Biochemist: The target is a DUF695 domain-containing protein from Flavobacterium, or possibly one domain of it: MMKYYLTFFTIISFTFSTFCQTKEFIKIKLVDFSSVELPPKCGREPFGVALKFELLENLDSTNKGENILIIITCPIEIGVENYKDNSHFKFSRYTDKEEIKMLEKDWNVWSVYENENLPTYWADQIEKIE

The starting nanobody, numbered sequentially along its chain, is: EVQLVESGGGLVQPGGSLRLSCAASGVTSSGYSMGWFRQAPGKGREFVATHNNWDGDGRTNYADSVKGRFTISRDNAGNSVYLQMNSLRAEDTAVYYCLFQSFEDDDSPRLLQYWGQGTQVTVSS

Co-folded model of the target and the binder:
């Protein structure tokens, strides 16, 4: 009688579930910009600017048509000519609390708005849209 | 609520010096920035200088137009910031505003900004 050894191949199941982090872009409109001067090019200093935008769609608990502040790092790099009142943009935001705390400590935020108590976001990406 | 009181403005000849002071009261945050903006007639508020105190490193930043002439400093024990302005020029004429800035550290991030009432600086012969 011949002895047969069945060798089971261990199938390594890789779950192909990668973290699917979809960047959510939100449409916005620049408002109340006429009194703002942009900070210098970042160079040696990490400048950001807090700008006021009107939401063109809902975001979290804030409705379309309401205002938010968006902090844009090194804002001159998207072109100074793009910053006009009523220009339309889309942006994605930082959401990780630890990254936001690092941004708050590392960046010199430039803002001229009075104490408006607006929801404030850090832009991860921002671009003008036609 | 944070309240800011500026002082030290006045009339000075070109090449002269002034020292501005800003005292903050009602501060409850441990991490904040204080600084100076200015506004000339018919213009928006222009950045002048900041003193960042979020992690105690005391970083300072200046507008290019004032580098080497202006120095921002902070009281070691208090919530006061100072702007030493040397070699003043006619274009430095403006109302100078103190700014206090912090971020709320909760689930609803907000940039909190408080402005002083302003102090006039006039550089004229």
């Amino acid at each position: 009688m011949m002895k047969y050894y069945l060798t089971f191949f261990t199938i390594i199941s890789f779950t192909f579930s990668t973290f699917c982090q979809t960047k959510e872009f939100i449409k916005i409109k620049l408002v109340d910009f006429s009194s703002v001067e942009l900070p210098p090019k970042c160079g040696r200093e990490p400048f950001g600017v807090a700008l006021k935008f009107e939401l063109l769609e809902n975001l979290d608990s804030t409705n379309k048509g309401e205002n938010i502040l968006i902090i844009i790092t090194c804002p001159i790099e998207i072109g100074v000519e793009n910053y006009k009142d009523n220009s339309h943009f889309k942006f994605s935001r930082y959401t990780d609390k630890e990254e936001i705390k690092m941004l708050e400590k590392d960046w010199n935020v430039w803002s001229v708005y009075e104490n408006e108590n607006l929801p404030t976001y850090w832009a991860d990406q921002i671009e003008k849209i036609e | 609520e944070v309240q800011l009181v500026e002082s030290g403005g006045g009339l000075v000849q070109p090449g002269g010096s002034l020292r501005l002071s800003c005292a903050a009261s009602g501060v409850t945050s441990s991490g904040y920035s204080m600084g100076w903006f200015r506004q000339a007639p018919g213009k928006g508020r222009e950045f002048v200088a900041t003193h960042n105190n979020w992690d105690g490193d005391g970083r300072t930043n200046y507008a290019d137009s004032v580098k080497g002439r202006f120095t921002i400093s902070r009281d070691n024990a208090g919530n006061s910031v100072y702007l030493q302005m040397n070699s003043l020029r006619a274009e430095d004429t403006a109302v100078y505003y103190c700014l206090f800035q912090s971020f709320e550290d909760d689930d609803s991030p907000r940039l909190l900004q408080y402005w002083g009432q302003g102090t006039q600086v006039t550089v004229s012969s």

Structural biologist: All structures and binding outcomes here are predicted, not measured.

Biochemist: What does Q101I do in CDR3? The glutamine hydrogen-bonds to the backbone of target V109.

Structural biologist: It is expected to enhance affinity, and becomes the parent. Isoleucine rests against target W110, and binder R59 gains a hydrogen bond to the target's K105 backbone. Nonpolar contact seems to outweigh the lost bond.

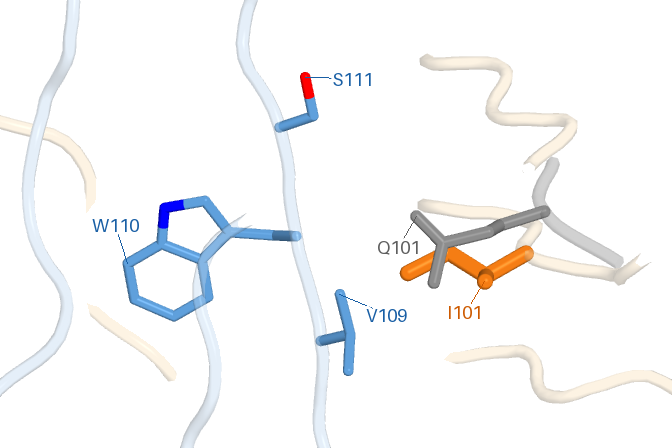
Q101I near target V109, W110 and S111, with the old side chain gray, the new one orange and target residues blue. Only one of the repeated predictions is pictured each time, with dashes for its possible hydrogen bonds; the text follows the consensus of the predictions, so the two can differ.

Biochemist: And I101M, replacing that isoleucine against target W110?

Structural biologist: This variant is predicted to bind more weakly. Methionine touches target V109 instead, so leaving the tryptophan may be the cost.

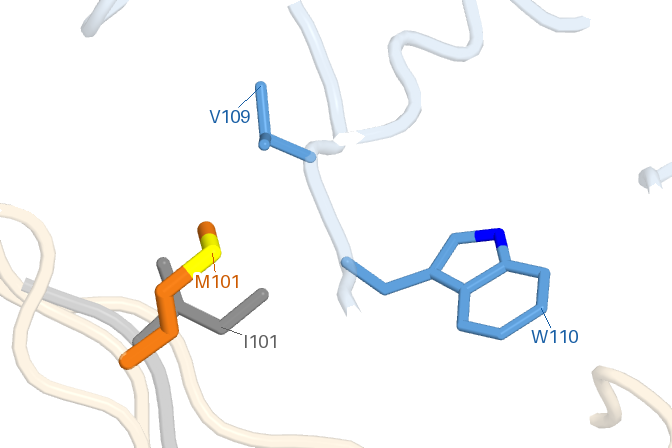
I101M beside target V109 and W110.

Biochemist: F103, in CDR3, nestles among target I71, E104 and W122. What about F103H?

Structural biologist: Binding is predicted to weaken sharply, and no reliable pose emerges. Histidine's smaller, polar ring probably suits the isoleucine and tryptophan poorly.

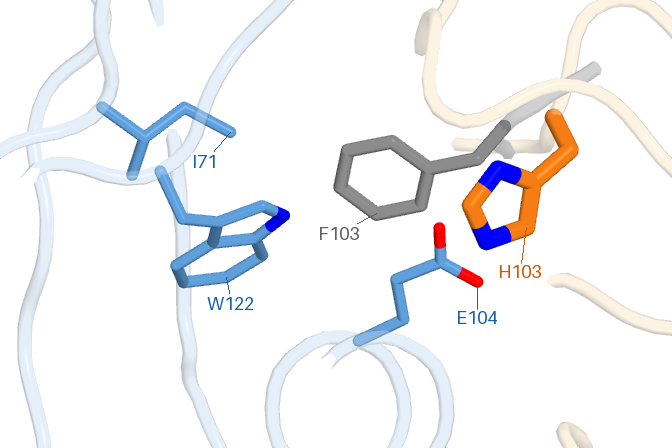
F103H overlaid on the parent's pose, with target I71, E104 and W122.

Biochemist: Y114G removes a CDR3 tyrosine that only grazes target N115.

Structural biologist: That is expected to reduce affinity greatly, leaving the pose uncertain. So faint a contact doesn't explain it, though glycine might loosen CDR3.

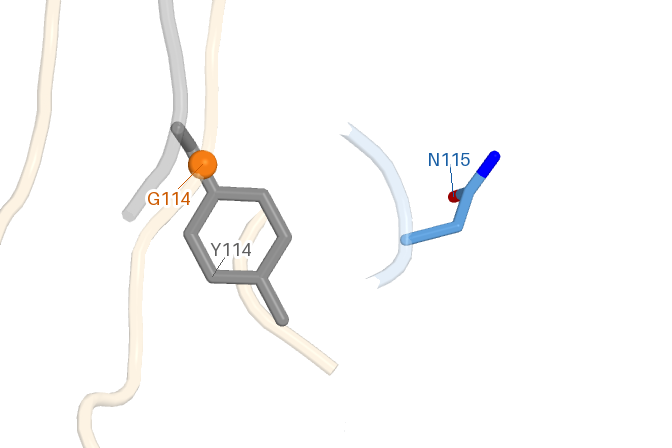
Y114G near target N115.

Biochemist: S33, in CDR1, has no steady contact with the target. How does S33K fare?

Structural biologist: It is predicted to bind much more tightly, and joins Q101I in the parent. Lysine hydrogen-bonds to the backbone of target E104, K105 and W107, where a helix ends. Such ends expose carbonyl oxygens, which likely welcome a positive charge. Binder R59 trades its backbone bond for a salt bridge with target D106, and binder Q113 takes up contact with target W110 as I101 eases away.

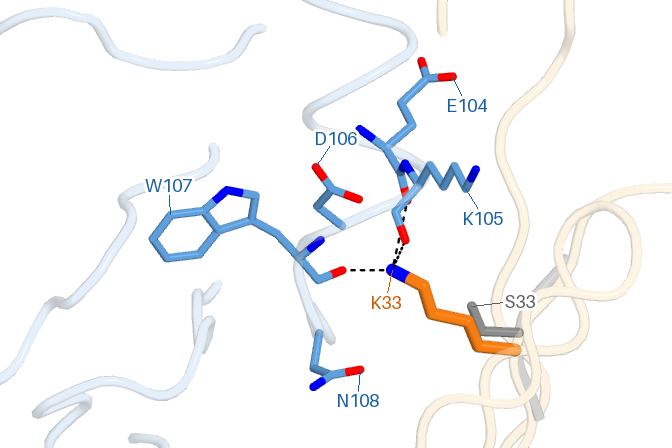
S33K with target residues E104 through N108.

Biochemist: What of I101M on this parent, where isoleucine only brushes target V109 and W110?

Structural biologist: Predicted affinity is essentially unchanged, so isoleucine stays. Methionine skims the same residues, perhaps because there is now little packing to lose.

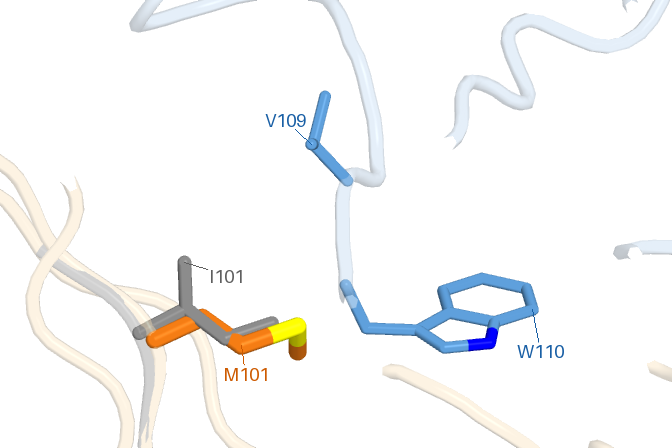
I101M with target V109 and W110.

Biochemist: K33Q changes the lysine bonded to the backbone of target E104, K105 and W107.

Structural biologist: The mutation is predicted to weaken binding. Glutamine still bonds to E104 and W107 but misses K105. Binder R59 also loses its salt bridge with target D106, although binder D55 gains one with target K105. A shorter, neutral side chain presumably caps the helix less well.

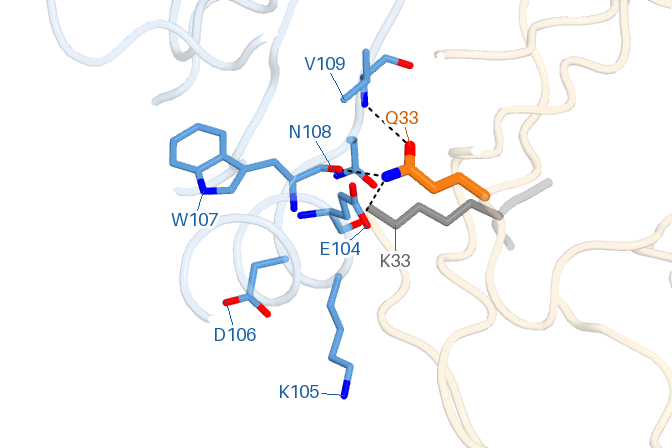
Q33 replacing K33 (K33Q), beside target residues E104 through V109.

Biochemist: Q113, in CDR3, lies against target W110 and S111 and bonds to the S111 backbone. What happens with Q113T?

Structural biologist: Affinity is expected to drop steeply. Threonine still touches S111, and its backbone bonds to that of target N115, but the W110 contact and the bond to S111 are gone. It is probably too short to supply them.

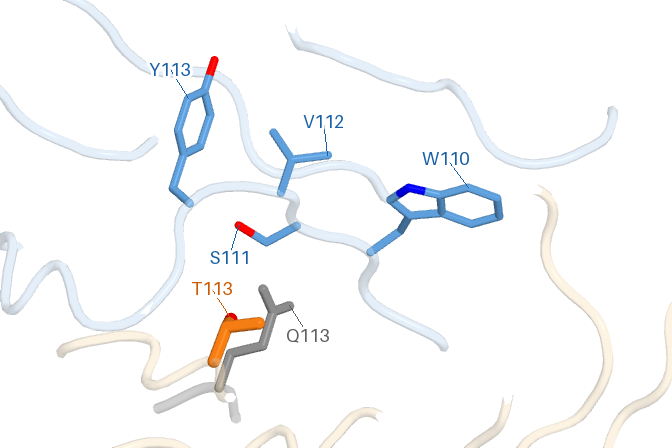
Q113T alongside target W110, S111, V112 and Y113.

Biochemist: And F103G, taking away the ring that meets target I71, E104 and W122?

Structural biologist: The variant is predicted to bind far more weakly, with no dependable pose. Glycine offers no side chain to cover that patch, suggesting the ring is an anchor.

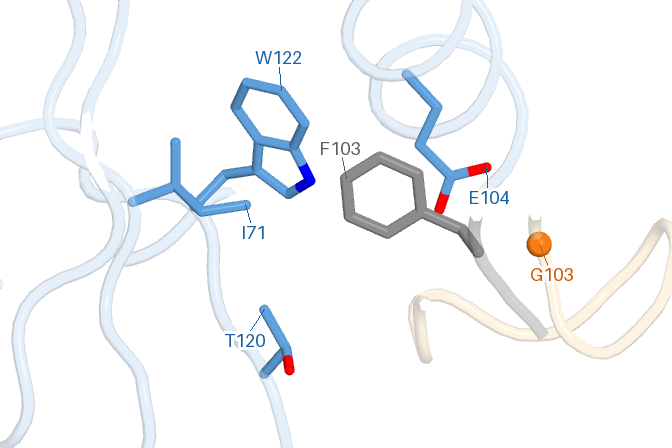
F103G superimposed on the parent's pose, with target I71, E104, T120 and W122.

Biochemist: F103W puts a larger ring in place of the one against those same target residues.

Structural biologist: It is expected to reduce affinity. Tryptophan keeps those neighbours and adds target T120, but binder L111 loses target L69, and binder T50 stops nestling against target N108. The extra bulk may nudge the interface out of line.

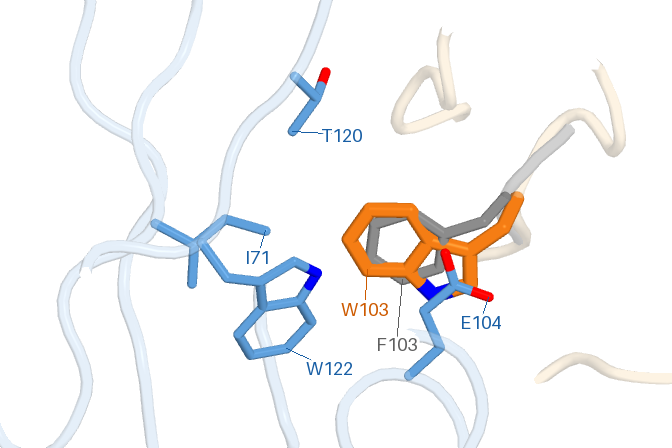
F103W among target I71, E104, T120 and W122.

Biochemist: How about I101L, where the isoleucine makes only glancing contact with target V109 and W110?

Structural biologist: Binding is predicted to weaken greatly. Leucine presses on V109, while binder T50 parts from target N108 and binder D57 from target K105. Its different branching may disturb the fit, but with methionine tolerated on this parent, the size of the loss is hard to explain.

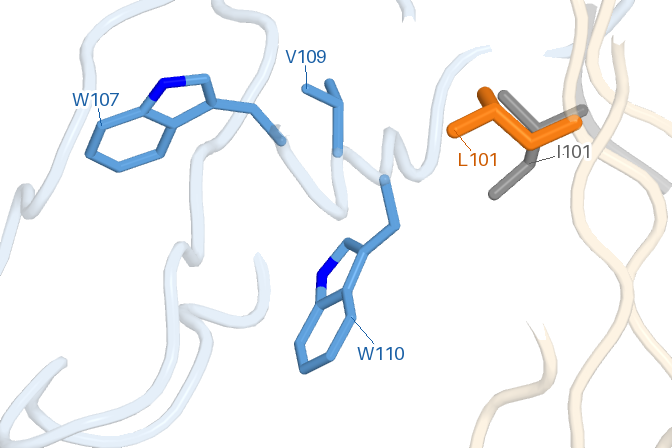
I101L near target W107, V109 and W110.

Biochemist: K33L puts a hydrocarbon where lysine bonds to the backbone at the target's helix end.

Structural biologist: That variant is predicted to bind much more weakly. Leucine merely leans on target E104, the pose shifts, and binder framework residues F37 and F47 lose target W110. Its side chain cannot donate hydrogen bonds, which plausibly explains why it fares worse than glutamine.

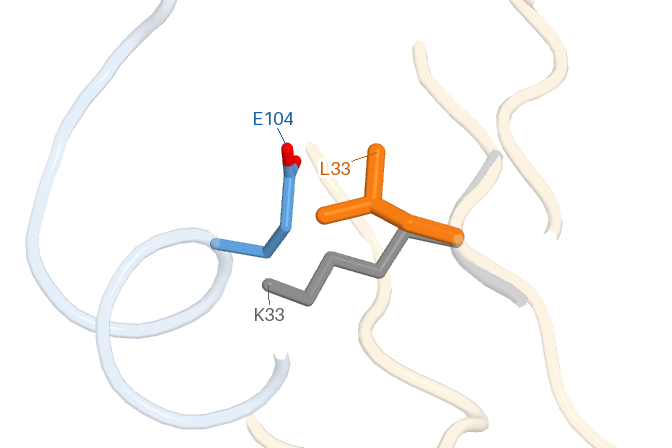
K33L by target E104, with the old binder laid onto the new pose.

Biochemist: Can leucine stand in for the ring against target I71, E104 and W122, as F103L?

Structural biologist: The mutation is expected to reduce affinity. The binder shifts, leucine lands on target K97, I100 and K101, and binder K33 loses its bond to target K105. Holding the original patch seems to take a flat ring as well as nonpolar character.

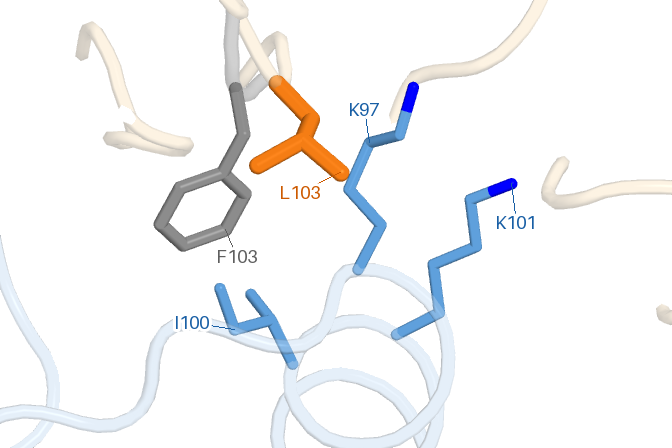
F103L with target K97, I100 and K101, the old binder overlaid on the new pose.

Biochemist: And F103K, swapping that phenylalanine for a positive charge near target E104?

Structural biologist: It is predicted to weaken binding severely, and no convincing pose is found. Any attraction to the glutamate probably cannot pay for placing a charge against target I71 and W122.

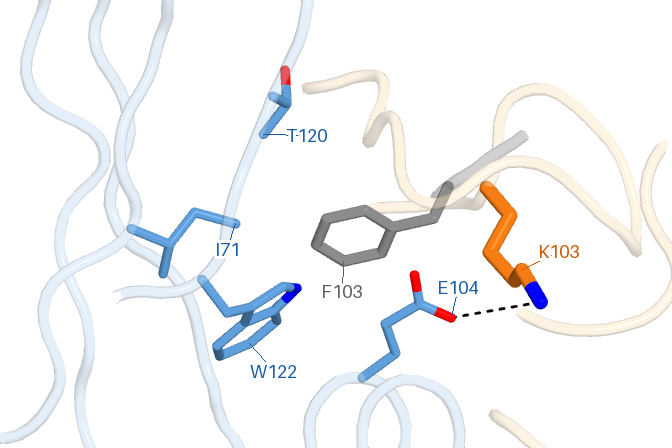
F103K amid target I71, E104, T120 and W122.

Biochemist: T50, in CDR2, both touches and hydrogen-bonds to target N108. What does T50I give?

Structural biologist: It is predicted to strengthen binding, and is carried into the parent. Isoleucine keeps the contact without the hydrogen bond. Its larger nonpolar surface may fit more snugly, while binder N61 offers N108 a hydrogen bond in this variant.

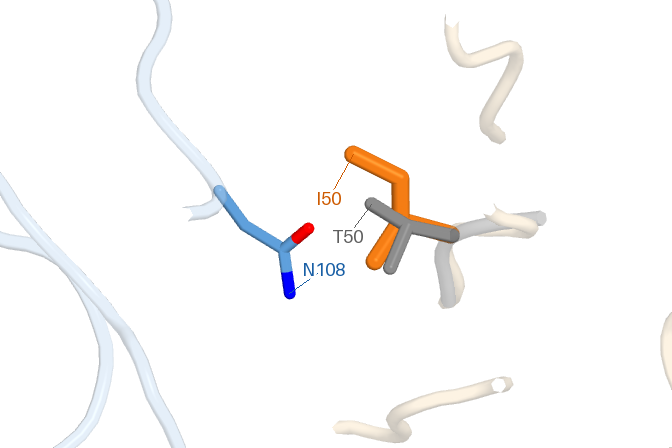
T50I next to target N108.

Biochemist: L111, in CDR3, sits against target L69, W110 and S111, and its backbone bonds to target T120. What about L111T?

Structural biologist: A large loss of affinity is expected, with no trustworthy pose. Smaller and more polar, threonine likely cannot fill the space between target L69 and W110.

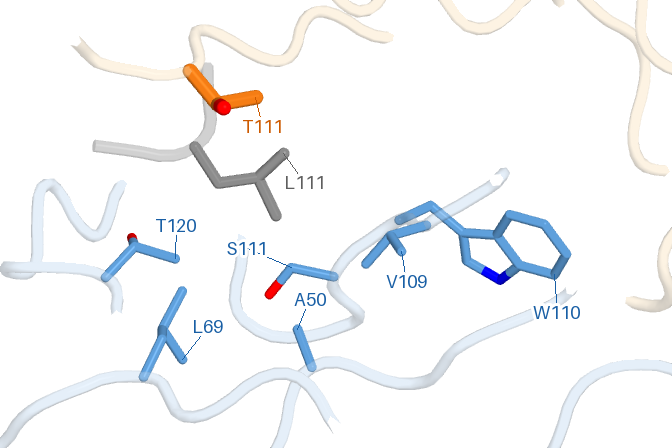
L111T placed on the parent's pose, with target A50, L69, V109, W110, S111 and T120.

Biochemist: Which design comes out best overall?

Structural biologist: The one combining Q101I, S33K and T50I. It is predicted to bind far more tightly than the starting nanobody, with a confidently modelled interface: EVQLVESGGGLVQPGGSLRLSCAASGVTSSGYKMGWFRQAPGKGREFVAIHNNWDGDGRTNYADSVKGRFTISRDNAGNSVYLQMNSLRAEDTAVYYCLFISFEDDDSPRLLQYWGQGTQVTVSS

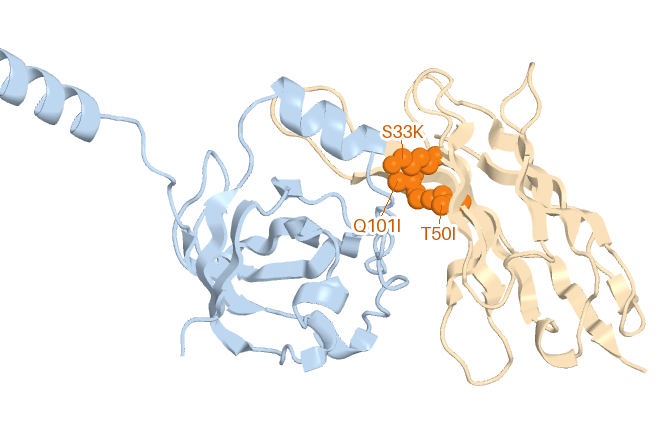
The final complex, with the target pale blue, the binder pale orange and the side chains that differ from the start as orange spheres.

Biochemist: So what does this target want from a binder?

Structural biologist: The predictions favor a long, positively charged hydrogen-bond donor at binder position 33, facing the target backbone at E104, K105 and W107. They favor phenylalanine at binder 103 against target I71 and W122, leucine at 111 between target L69 and W110, and glutamine at 113 to reach the target's S111 backbone. Isoleucine suits binder positions 50 and 101, although methionine does about as well at 101 once K33 is present.

Around these, binder F37, F47 and L99 cover target W110, while binder R45 and R59 pair with target E114 and D106. Those binder positions are not varied, so their importance is only inferred.

The changes to avoid, by these predictions, are smaller, larger or polar replacements for binder F103, glutamine or leucine at 33, threonine at 111 or 113, leucine at 101, and glycine at 114, even though that tyrosine scarcely meets the target.